# Reshaping a nanobody against the glycerol uptake operon antiterminator

The target was the glycerol uptake operon antiterminator regulatory protein from Bacillota.

Target sequence: MATDFFPNHVTIPSVRDLRHFQIALQSDAPVILLSDVHIGNLKSLTQKCHEAKKKVIVHVDLIGGLNKDQMGIKLLKDLFQVDGLISPSAKIVNRAKNVGLIGIHRFFLLDSRSLENGLKGLEMSDLDAIEILPGPFAKQFVNQFRAVKNVPILAGGFIDSAEVVHELFAAGINGVTTSKRELWNIRDNKIR

Starting nanobody sequence: QVQLVETGGGLVQPGGSLRLSCTASGFSVGRSTMNWVRQAPGKGLEWLSGIFLIKNGIYYADSVKGRFTISRDNAKNTLYLQMNSLQPDDTAVYFCAKFEVVYDDEEDSQSMRIYWGQGTQVTVSS

Modelled complex:
């Protein structure tokens, strides 16, 4: 399931401003991350993504009007029909996995506690992928995380040039999330 | 209260050097994850360099690696950015930033908080 979302090297449009939604739909990206949406528009946005043959991931903590308990997460699957979620909360990622959503655990790597928790959480759980912030630092930790478990590794935050994206791919990062529209069509040239 | 004050910006000719300083109050620079970030006119934020609380972690963006050097003086509670070989596209407002992880143990969750200085203007021009 995670490999269907994260083929070799992907840039994931992070749509934080709905004025850019149509541009994300027209991009080459197979997956779109919706942020700053609400229960009133999420189903319609998801349907438009699916009509454009895009998978949909949500930043669950930014969905207006959604309670993030087990029922709220079940509604993401069943009513809103999203494909997965990103959360910094292990509890929310577990709820997503329980209902058949792709669960992506977001980590901030800023101190020894966050690094230790990230490595331990990866070892002890069956999550589908991780996302590391700030993005430029993710390359420094790829080997350490990969030694614990071979799951897709995403990078996000402060990724502001195609050069940085390519450097992250070369370092073994599977995907990049970014709100910068200029970066939304970057792919590995080796993808057929 | 957390405060960050940047100084040392100004006008410099191409190829020149500047040293930026960031004096902190309300927390210890030596026990904090500290960063430099810049914003060129009409552009978004660009992370440049950081000192992280992970294994003496000092990191640079490739755009400045070899030209810029981050350092700190814990006794003066001050972060520095030495900038050499400056070019016109280095023109920006430069911000000192404290990055902090905020934990919510009840939700088994985390978030990132950033405290910003007011910034100092660097202009590289003939």
């Amino acid at each position: 399931m995670a490999t269907d979302f994260f083929p070799n090297h992907v840039t994931i449009p992070s749509v934080r401003d709905l004025r850019h939604f149509q541009i994300a739909l027209q991009s080459d990206a197979p997956v779109i991350l919706l942020s700053d949406v609400h229960i009133g528009n999420l189903k319609s946005l998801t349907q438009k993504c699916h009509e454009a043959k895009k998978k949909v991931i949500v930043h669950v903590d930014l969905i207006g009007g959604l309670n993030k308990d087990q029922m709220g997460i079940k509604l993401l699957k069943d009513l809103f029909q999203v494909d997965g979620l990103i959360s910094p909360s292990a509890k929310i990622v577990n709820r997503a996995k329980n209902v058949g959503l792709i669960g992506i655990h977001r980590f901030f790597l800023l101190d020894s506690r966050s690094l230790e928790n990230g490595l331990k959480g990866l070892e002890m759980s069956d999550l589908d992928a991780i996302e590391i912030l700030p993005g430029p630092f993710a390359k420094q930790f790829v080997n350490q995380f990969r030694a614990v478990k071979n799951v897709p590794i995403l990078a996000g935050g402060f990724i502001d040039s195609a050069e940085v994206v390519h450097e992250l791919f070369a370092a073994g990062i599977n995907g990049v999330t970014t709100s910068k529209r200029e970066l939304w069509n970057i792919r590995d040239n080796k993808i057929r | 209260q957390v405060q960050l004050v940047e100084t040392g910006g100004g006008l410099v000719q191409p190829g020149g050097s500047l040293r930026l300083s960031c004096t902190a109050s309300g927390f210890s620079v030596g026990r904090s994850t500290m960063n430099w970030v810049r914003q060129a006119p009409g552009k978004g934020l660009e992370w440049l360099s950081g000192i992280f609380l992970i294994k003496n972690g000092i990191y640079y963006a490739d755009s400045v690696k070899g030209r810029f050097t981050i350092s700190r003086d814990n006794a003066k509670n001050t972060l520095y950015l030495q900038m050499n070989s400056l070019q016109p596209d280095d023109t920006a407002v430069y911000f000192c930033a404290k990055f902090e992880v905020v934990y919510d143990d009840e939700e088994d969750s985390q978030s990132m908080r950033i405290y910003w200085g007011q910034g100092t203007q660097v202009t590289v021009s003939s």

All structures and outcomes described here were predicted by a model, and none was measured in an experiment.

## CDR3 and the surface around target Phe108

The first variant made three swaps in the nanobody's CDR3 loop, Phe99→Ser, Glu106→Val and Met112→Phe, and was predicted to bind more weakly than the starting design. Binder Phe99 had rested against target Leu110, Pro134 and Phe158, whereas the small, polar serine only grazed Leu110. Binder Val106 lost the backbone hydrogen bond to target Lys91, while Phe112 kept methionine's partners, target Phe108 and Leu110. Lost hydrophobic packing was a plausible cause, though no swap was isolated. The starting design remained the template, the best design so far and the basis for the next variant.

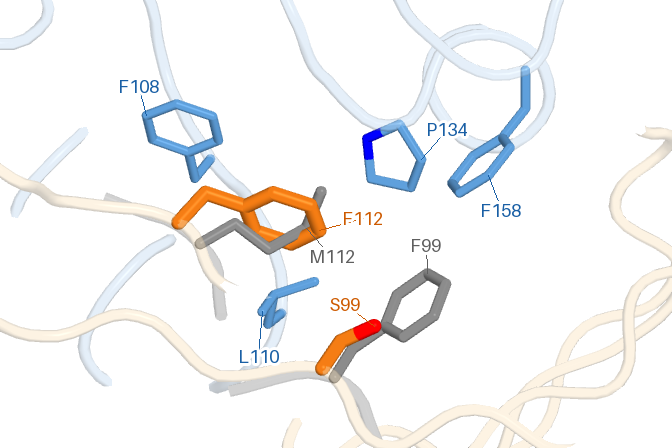
Met112→Phe and Phe99→Ser, with old side chains in gray, new ones in orange, and target Phe108, Leu110, Pro134 and Phe158 in blue. These views use one predicted model apiece and draw its polar contacts as dashes; the text counts only contacts that most of the models share.

Pairing Gln110→Arg with Ser111→Glu was expected to reduce affinity. Binder Gln110 had lain against target Phe108 and hydrogen-bonded to its backbone, but arginine only brushed target Pro88, Phe108 and Asn117. Binder position 111 stayed peripheral. Glutamine's amide can both donate and accept hydrogen bonds, and the longer, charged arginine may have fitted this site poorly.

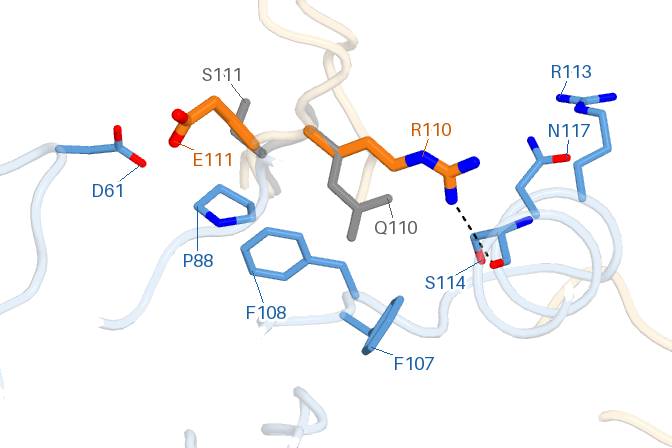
Gln110→Arg and Ser111→Glu near target Pro88, Phe108, Ser114 and Asn117.

For Arg31→Ser in CDR1 together with Met112→Leu, the predicted effect was positive. Neither residue at binder position 31 made a lasting target contact, and Leu112 kept target Phe108 while giving up Leu110. The nanobody shifted, bringing its Phe52 against target Pro134 and its Tyr59 against target Pro136, and its Asp62 gained a backbone hydrogen bond to target Asp160. The benefit may have come from this repositioning, which could not be assigned to either swap. Both entered the template.

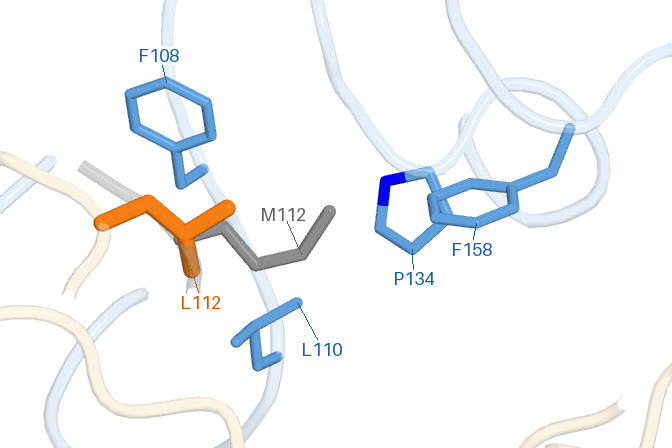
Met112→Leu beside target Phe108, Leu110, Pro134 and Phe158.

The next variant combined Ser109→Gln with the reversal Leu112→Met and was predicted to bind much more weakly. Binder Ser109 had hydrogen-bonded to the backbone of target Pro88; glutamine leaned on target Pro88 and Ser89 without that bond. Binder Met112 regained target Leu110, but the nanobody moved, and its Phe52 and Tyr59 lost their new proline contacts. A short hydroxyl side chain may suit position 109 better, although the paired swap left this uncertain.

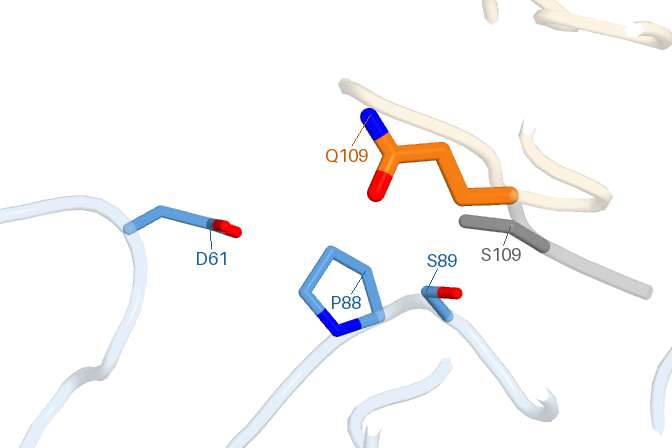
Ser109→Gln near target Asp61, Pro88 and Ser89.

## Loop contacts along target Pro88 to Lys91 and Phe108 to Asn117

Leu53→Gly in CDR2, made with Glu107→Asp in CDR3, had a strongly negative predicted effect. Binder Leu53 had touched target Asp111 and shared a main-chain hydrogen bond with target Leu110, whereas glycine hardly reached the target. Binder Asp107 preserved the backbone bond to target Ser89, but Gln110 lost its bonds to target Pro88, Ser114 and Asn117. Glycine removes a side chain and frees the backbone, so it may have loosened CDR2, though a contribution from the shorter acid could not be excluded.

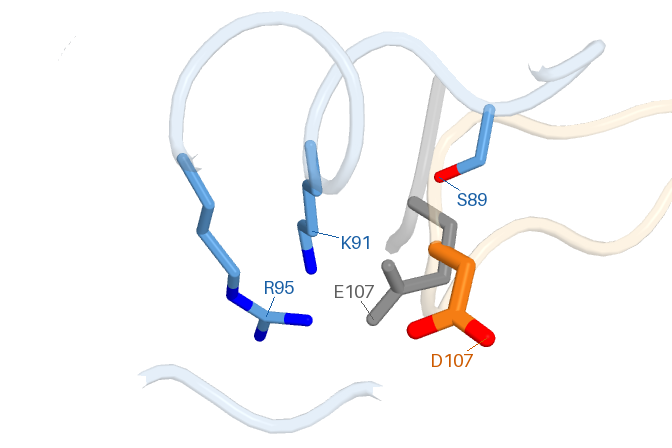
Glu107→Asp near target Ser89, Lys91 and Arg95.

Together, Glu107→Met and Gln110→Phe were expected to reduce affinity sharply. Binder Met107 traded the backbone bond to target Ser89 for contact with target Lys68. In the template, binder Gln110 had hydrogen-bonded to target Asn117 and to the backbones of target Pro88, Phe108 and Ser114. Phenylalanine kept none of these bonds and only skimmed Pro88 and Phe108. Both positions lost polar attachments, so either could have contributed.

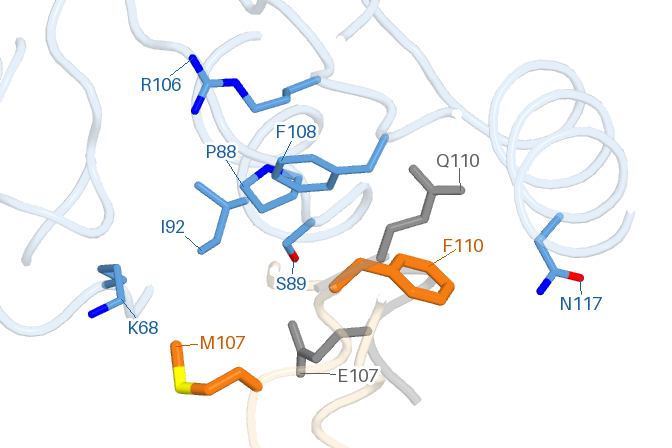
Gln110→Phe and Glu107→Met with target Lys68, Pro88, Ser89, Phe108 and Asn117.

A variant carrying Asp108→Glu, Ser111→Arg and Leu112→Tyr was predicted to bind far more weakly. Binder Glu108 retained the main-chain bond to target Ala90 while exchanging target Met124 for Lys91, and binder Arg111 remained marginal. Binder Tyr112 met target Phe108 and Leu110 and even added a hydrogen bond to the backbone of target Leu133. These local contacts did not explain the result. Elsewhere, binder Tyr59 left target Pro136 and binder Asp62 left target Asp160, suggesting that the three larger side chains were accommodated at a cost.

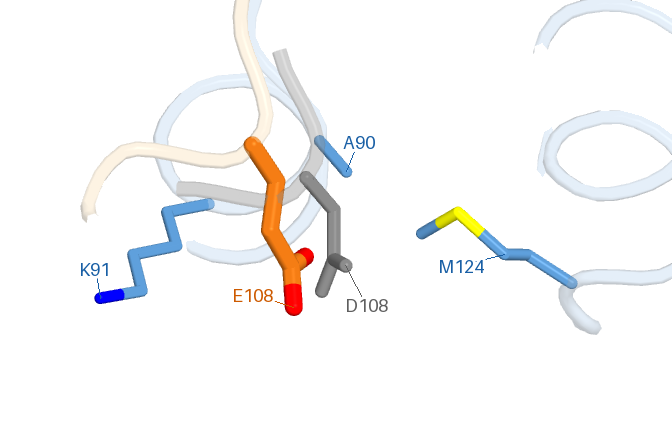
Asp108→Glu beside target Ala90, Lys91 and Met124.

On its own, Gln110→Phe had a strongly negative predicted effect. The glutamine's hydrogen-bond network disappeared again, and the ring made only glancing contact with target Pro88 and Phe108. Binder Val101 also came away from target Phe108 and Ser114. This swap was therefore damaging without Glu107→Met. Despite its aromatic neighbor, the site appeared to need a side chain that could pair with the target's polar groups.

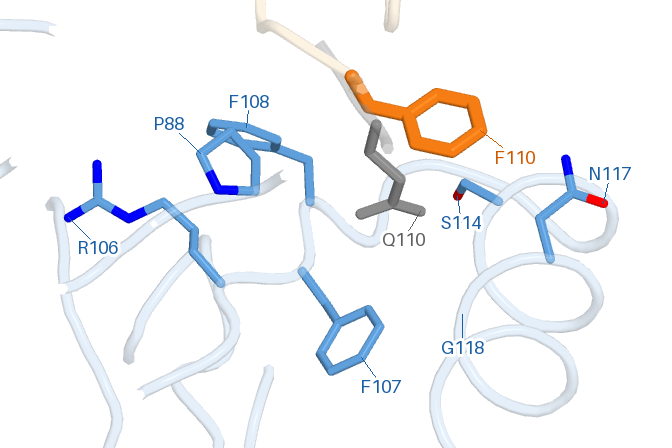
Gln110→Phe among target Pro88, Phe108, Ser114 and Asn117.

The single swap Ser111→Thr was expected to enhance affinity. Serine had only grazed target Phe108, and threonine made no persistent target contact, so the contacts offered no explanation. Threonine's branched side chain restricts backbone motion and might have steadied CDR3 next to binder Gln110, but that remained conjecture. Thr111 joined Ser31 and Leu112 in the template.

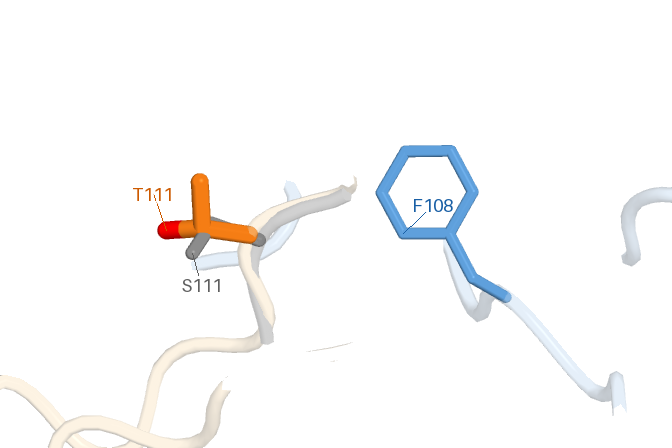
Ser111→Thr near target Phe108.

With Gln110→Val, the nanobody was predicted to bind much more weakly. Valine sat against target Pro88 and Phe108 but reproduced none of glutamine's hydrogen bonds. The nanobody also moved, placing its Glu46 near target Asp160 and its Asp62 near target Glu167, both pairings of negative charges. A small and a large hydrophobic residue had now each fared badly here, supporting the inference that packing could not replace the amide's bonds.

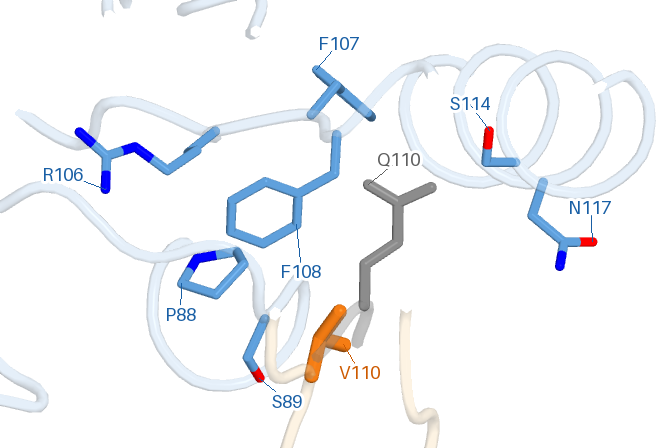
Gln110→Val among target Pro88, Ser89, Phe108, Ser114 and Asn117.

The predicted effect of Glu106→Ser plus Leu112→Met was strongly negative. Binder Ser106 kept the backbone bond to target Lys91, and Met112 added target Leu110 to its contact with Phe108, so neither site showed an obvious defect. As the nanobody shifted, however, its Phe52 left target Phe158, and its Lys55 and Asp62 lost backbone bonds to target Gln140 and Asp160, respectively. This variant could not show which swap was responsible.

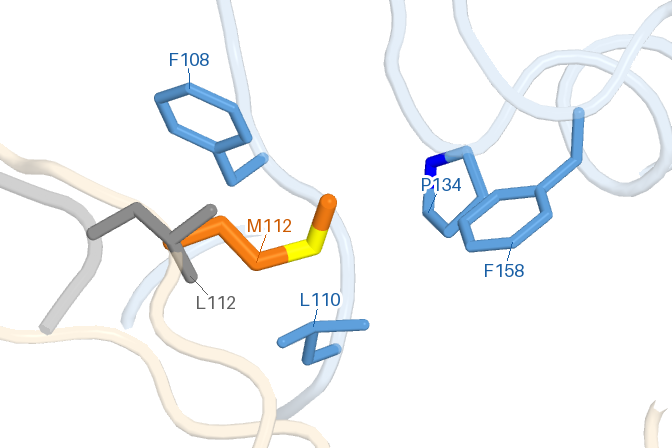
Leu112→Met beside target Phe108, Leu110, Pro134 and Phe158.

## CDR2 near target Leu110 and Phe137, and CDR3 across the interface

Leu53→Tyr was expected to reduce affinity greatly. Tyrosine still touched target Asp111, but the main-chain bond to target Leu110 was gone. Binder Lys55 and Asp62 lost their backbone bonds too, and a new salt bridge from binder Lys65 to target Asp160 evidently did not compensate. Both glycine and tyrosine had now coincided with loss of the Leu110 bond, suggesting that leucine's intermediate size suited this loop.

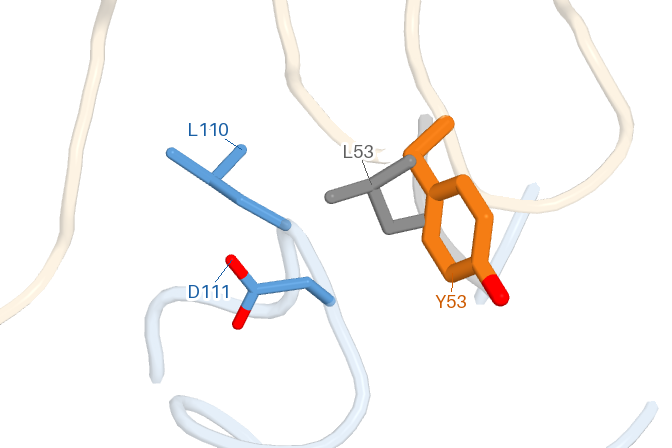
Leu53→Tyr beside target Leu110 and Asp111.

Combining Phe52→Asn with Lys55→Asp left predicted affinity about unchanged. Binder Phe52 had contacted target Leu110, Pro134, Phe137 and Phe158; asparagine kept only Phe137 but hydrogen-bonded to the backbone of target Leu109. Binder Asp55 lost the backbone bond to target Gln140 and merely brushed that residue and Phe141. The nanobody resettled with its Thr33 against target Phe137 and its Trp47 against target Pro136 and Phe137. Gains and losses seemed to cancel, and the template was kept.

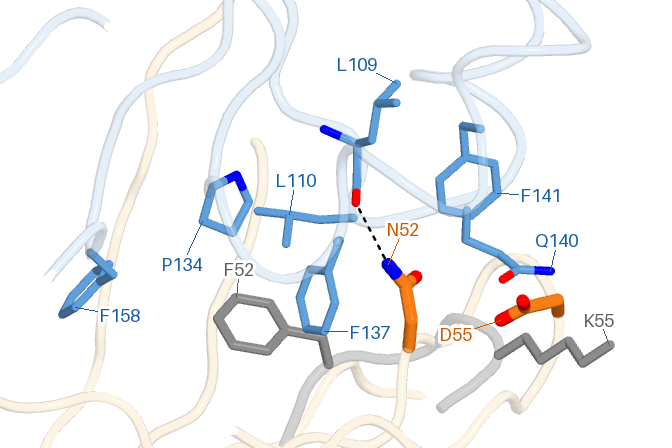
Phe52→Asn and Lys55→Asp with target Leu109, Leu110, Pro134, Phe137, Gln140 and Phe158.

Phe52→Asn alone was predicted to bind far more weakly than the template. Asparagine again touched target Phe137, but its hydrogen bond went to target Gln140 instead of the Leu109 backbone. Comparison with the preceding variant showed that Lys55→Asp offset the cost of this swap. Since Asp55 scarcely met the target, it probably acted indirectly, perhaps by letting CDR2 turn Asn52 toward target Leu109.

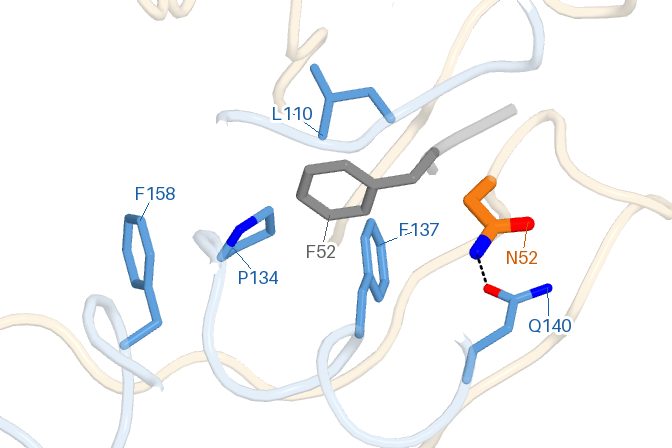
Phe52→Asn among target Leu110, Pro134, Phe137, Gln140 and Phe158.

Back in CDR3, Glu106→Ser by itself was expected to reduce affinity substantially. The backbone bond to target Lys91 survived, yet binder Phe52 lost target Phe158 and binder Lys55 lost its bond to target Gln140. The earlier pairing with Leu112→Met thus gave no grounds for blaming methionine. Glutamate's charge may have been useful near target Lys91, which would also fit the valine variant, but no salt bridge was seen and the local contacts left the cause open.

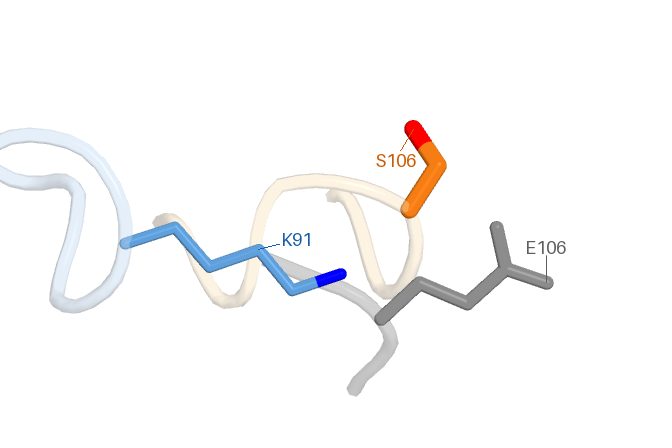
Glu106→Ser beside target Lys91.

A variant joining Phe52→Asn, Lys55→Asp and Leu112→Met was predicted to bind more tightly. Binder Asn52 bonded to the backbone of target Leu109, Asp55 stayed at the margin, and Met112 spanned target Phe108 and Leu110. As the nanobody shifted, its Thr33 and Trp47 gained target Phe137, while its Leu53 released target Leu110 and Asp111. The CDR2 pair had been neutral without Leu112→Met, so methionine made the difference in this setting. Its flexible chain may have covered the part of target Leu110 vacated by binder Phe52, which would explain why leucine had served while that ring was present. All three swaps were kept.

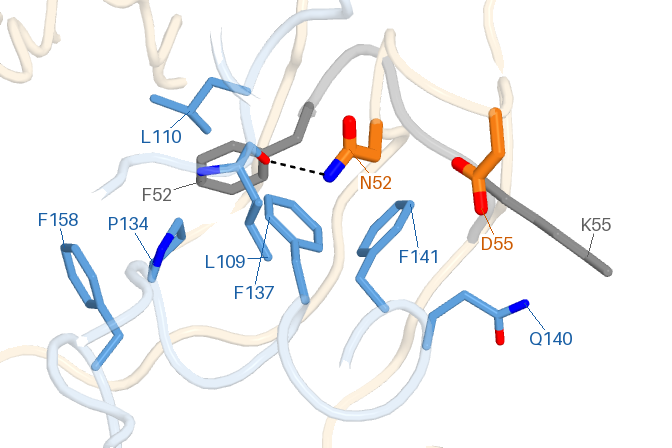
Phe52→Asn and Lys55→Asp near target Leu109, Leu110, Phe137, Gln140 and Phe141.

## The whole interface

That last variant was the best overall, with a confidently modelled interface, and was predicted to bind far more tightly than the starting design. It carried Arg31→Ser, Phe52→Asn, Lys55→Asp and Ser111→Thr, with position 112 back at its original methionine.

Final nanobody sequence: QVQLVETGGGLVQPGGSLRLSCTASGFSVGSSTMNWVRQAPGKGLEWLSGINLIDNGIYYADSVKGRFTISRDNAKNTLYLQMNSLQPDDTAVYFCAKFEVVYDDEEDSQTMRIYWGQGTQVTVSS

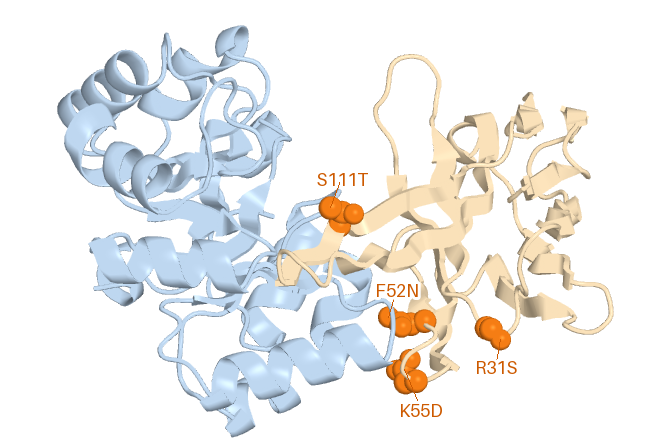
The final complex, with the target in pale blue, the nanobody in pale orange and the side chains that differ from the start as orange spheres.

The predictions favored a binder that covered the target's hydrophobic surface with nonpolar side chains. Binder Val101 and Met112 lay over target Phe108 and Leu110, and binder Phe99 reached target Leu110, Pro134 and Phe158. Binder Val37, Trp47, Ile114 and Trp116 also gathered around target Phe158, although these were never varied.

Around that surface, the predictions favored polar residues in specific places: glutamine at binder position 110, beside target Phe108 and Ser114, and asparagine at 52, bonded to the target Leu109 backbone and accompanied by binder Asp55 and Met112. They also favored keeping binder Glu106 through Ser109 along target Ser89 to Lys91, with leucine at binder position 53 and threonine at 111, though neither of those two made a steady target contact in the final complex.

The changes to avoid in the binder, according to the predictions, were hydrophobic replacements for Gln110, tyrosine at 53, serine at 106, and Asn52 without Asp55. Serine at 99, glycine at 53 and arginine at 110 also looked unfavorable, but each was seen only alongside other swaps.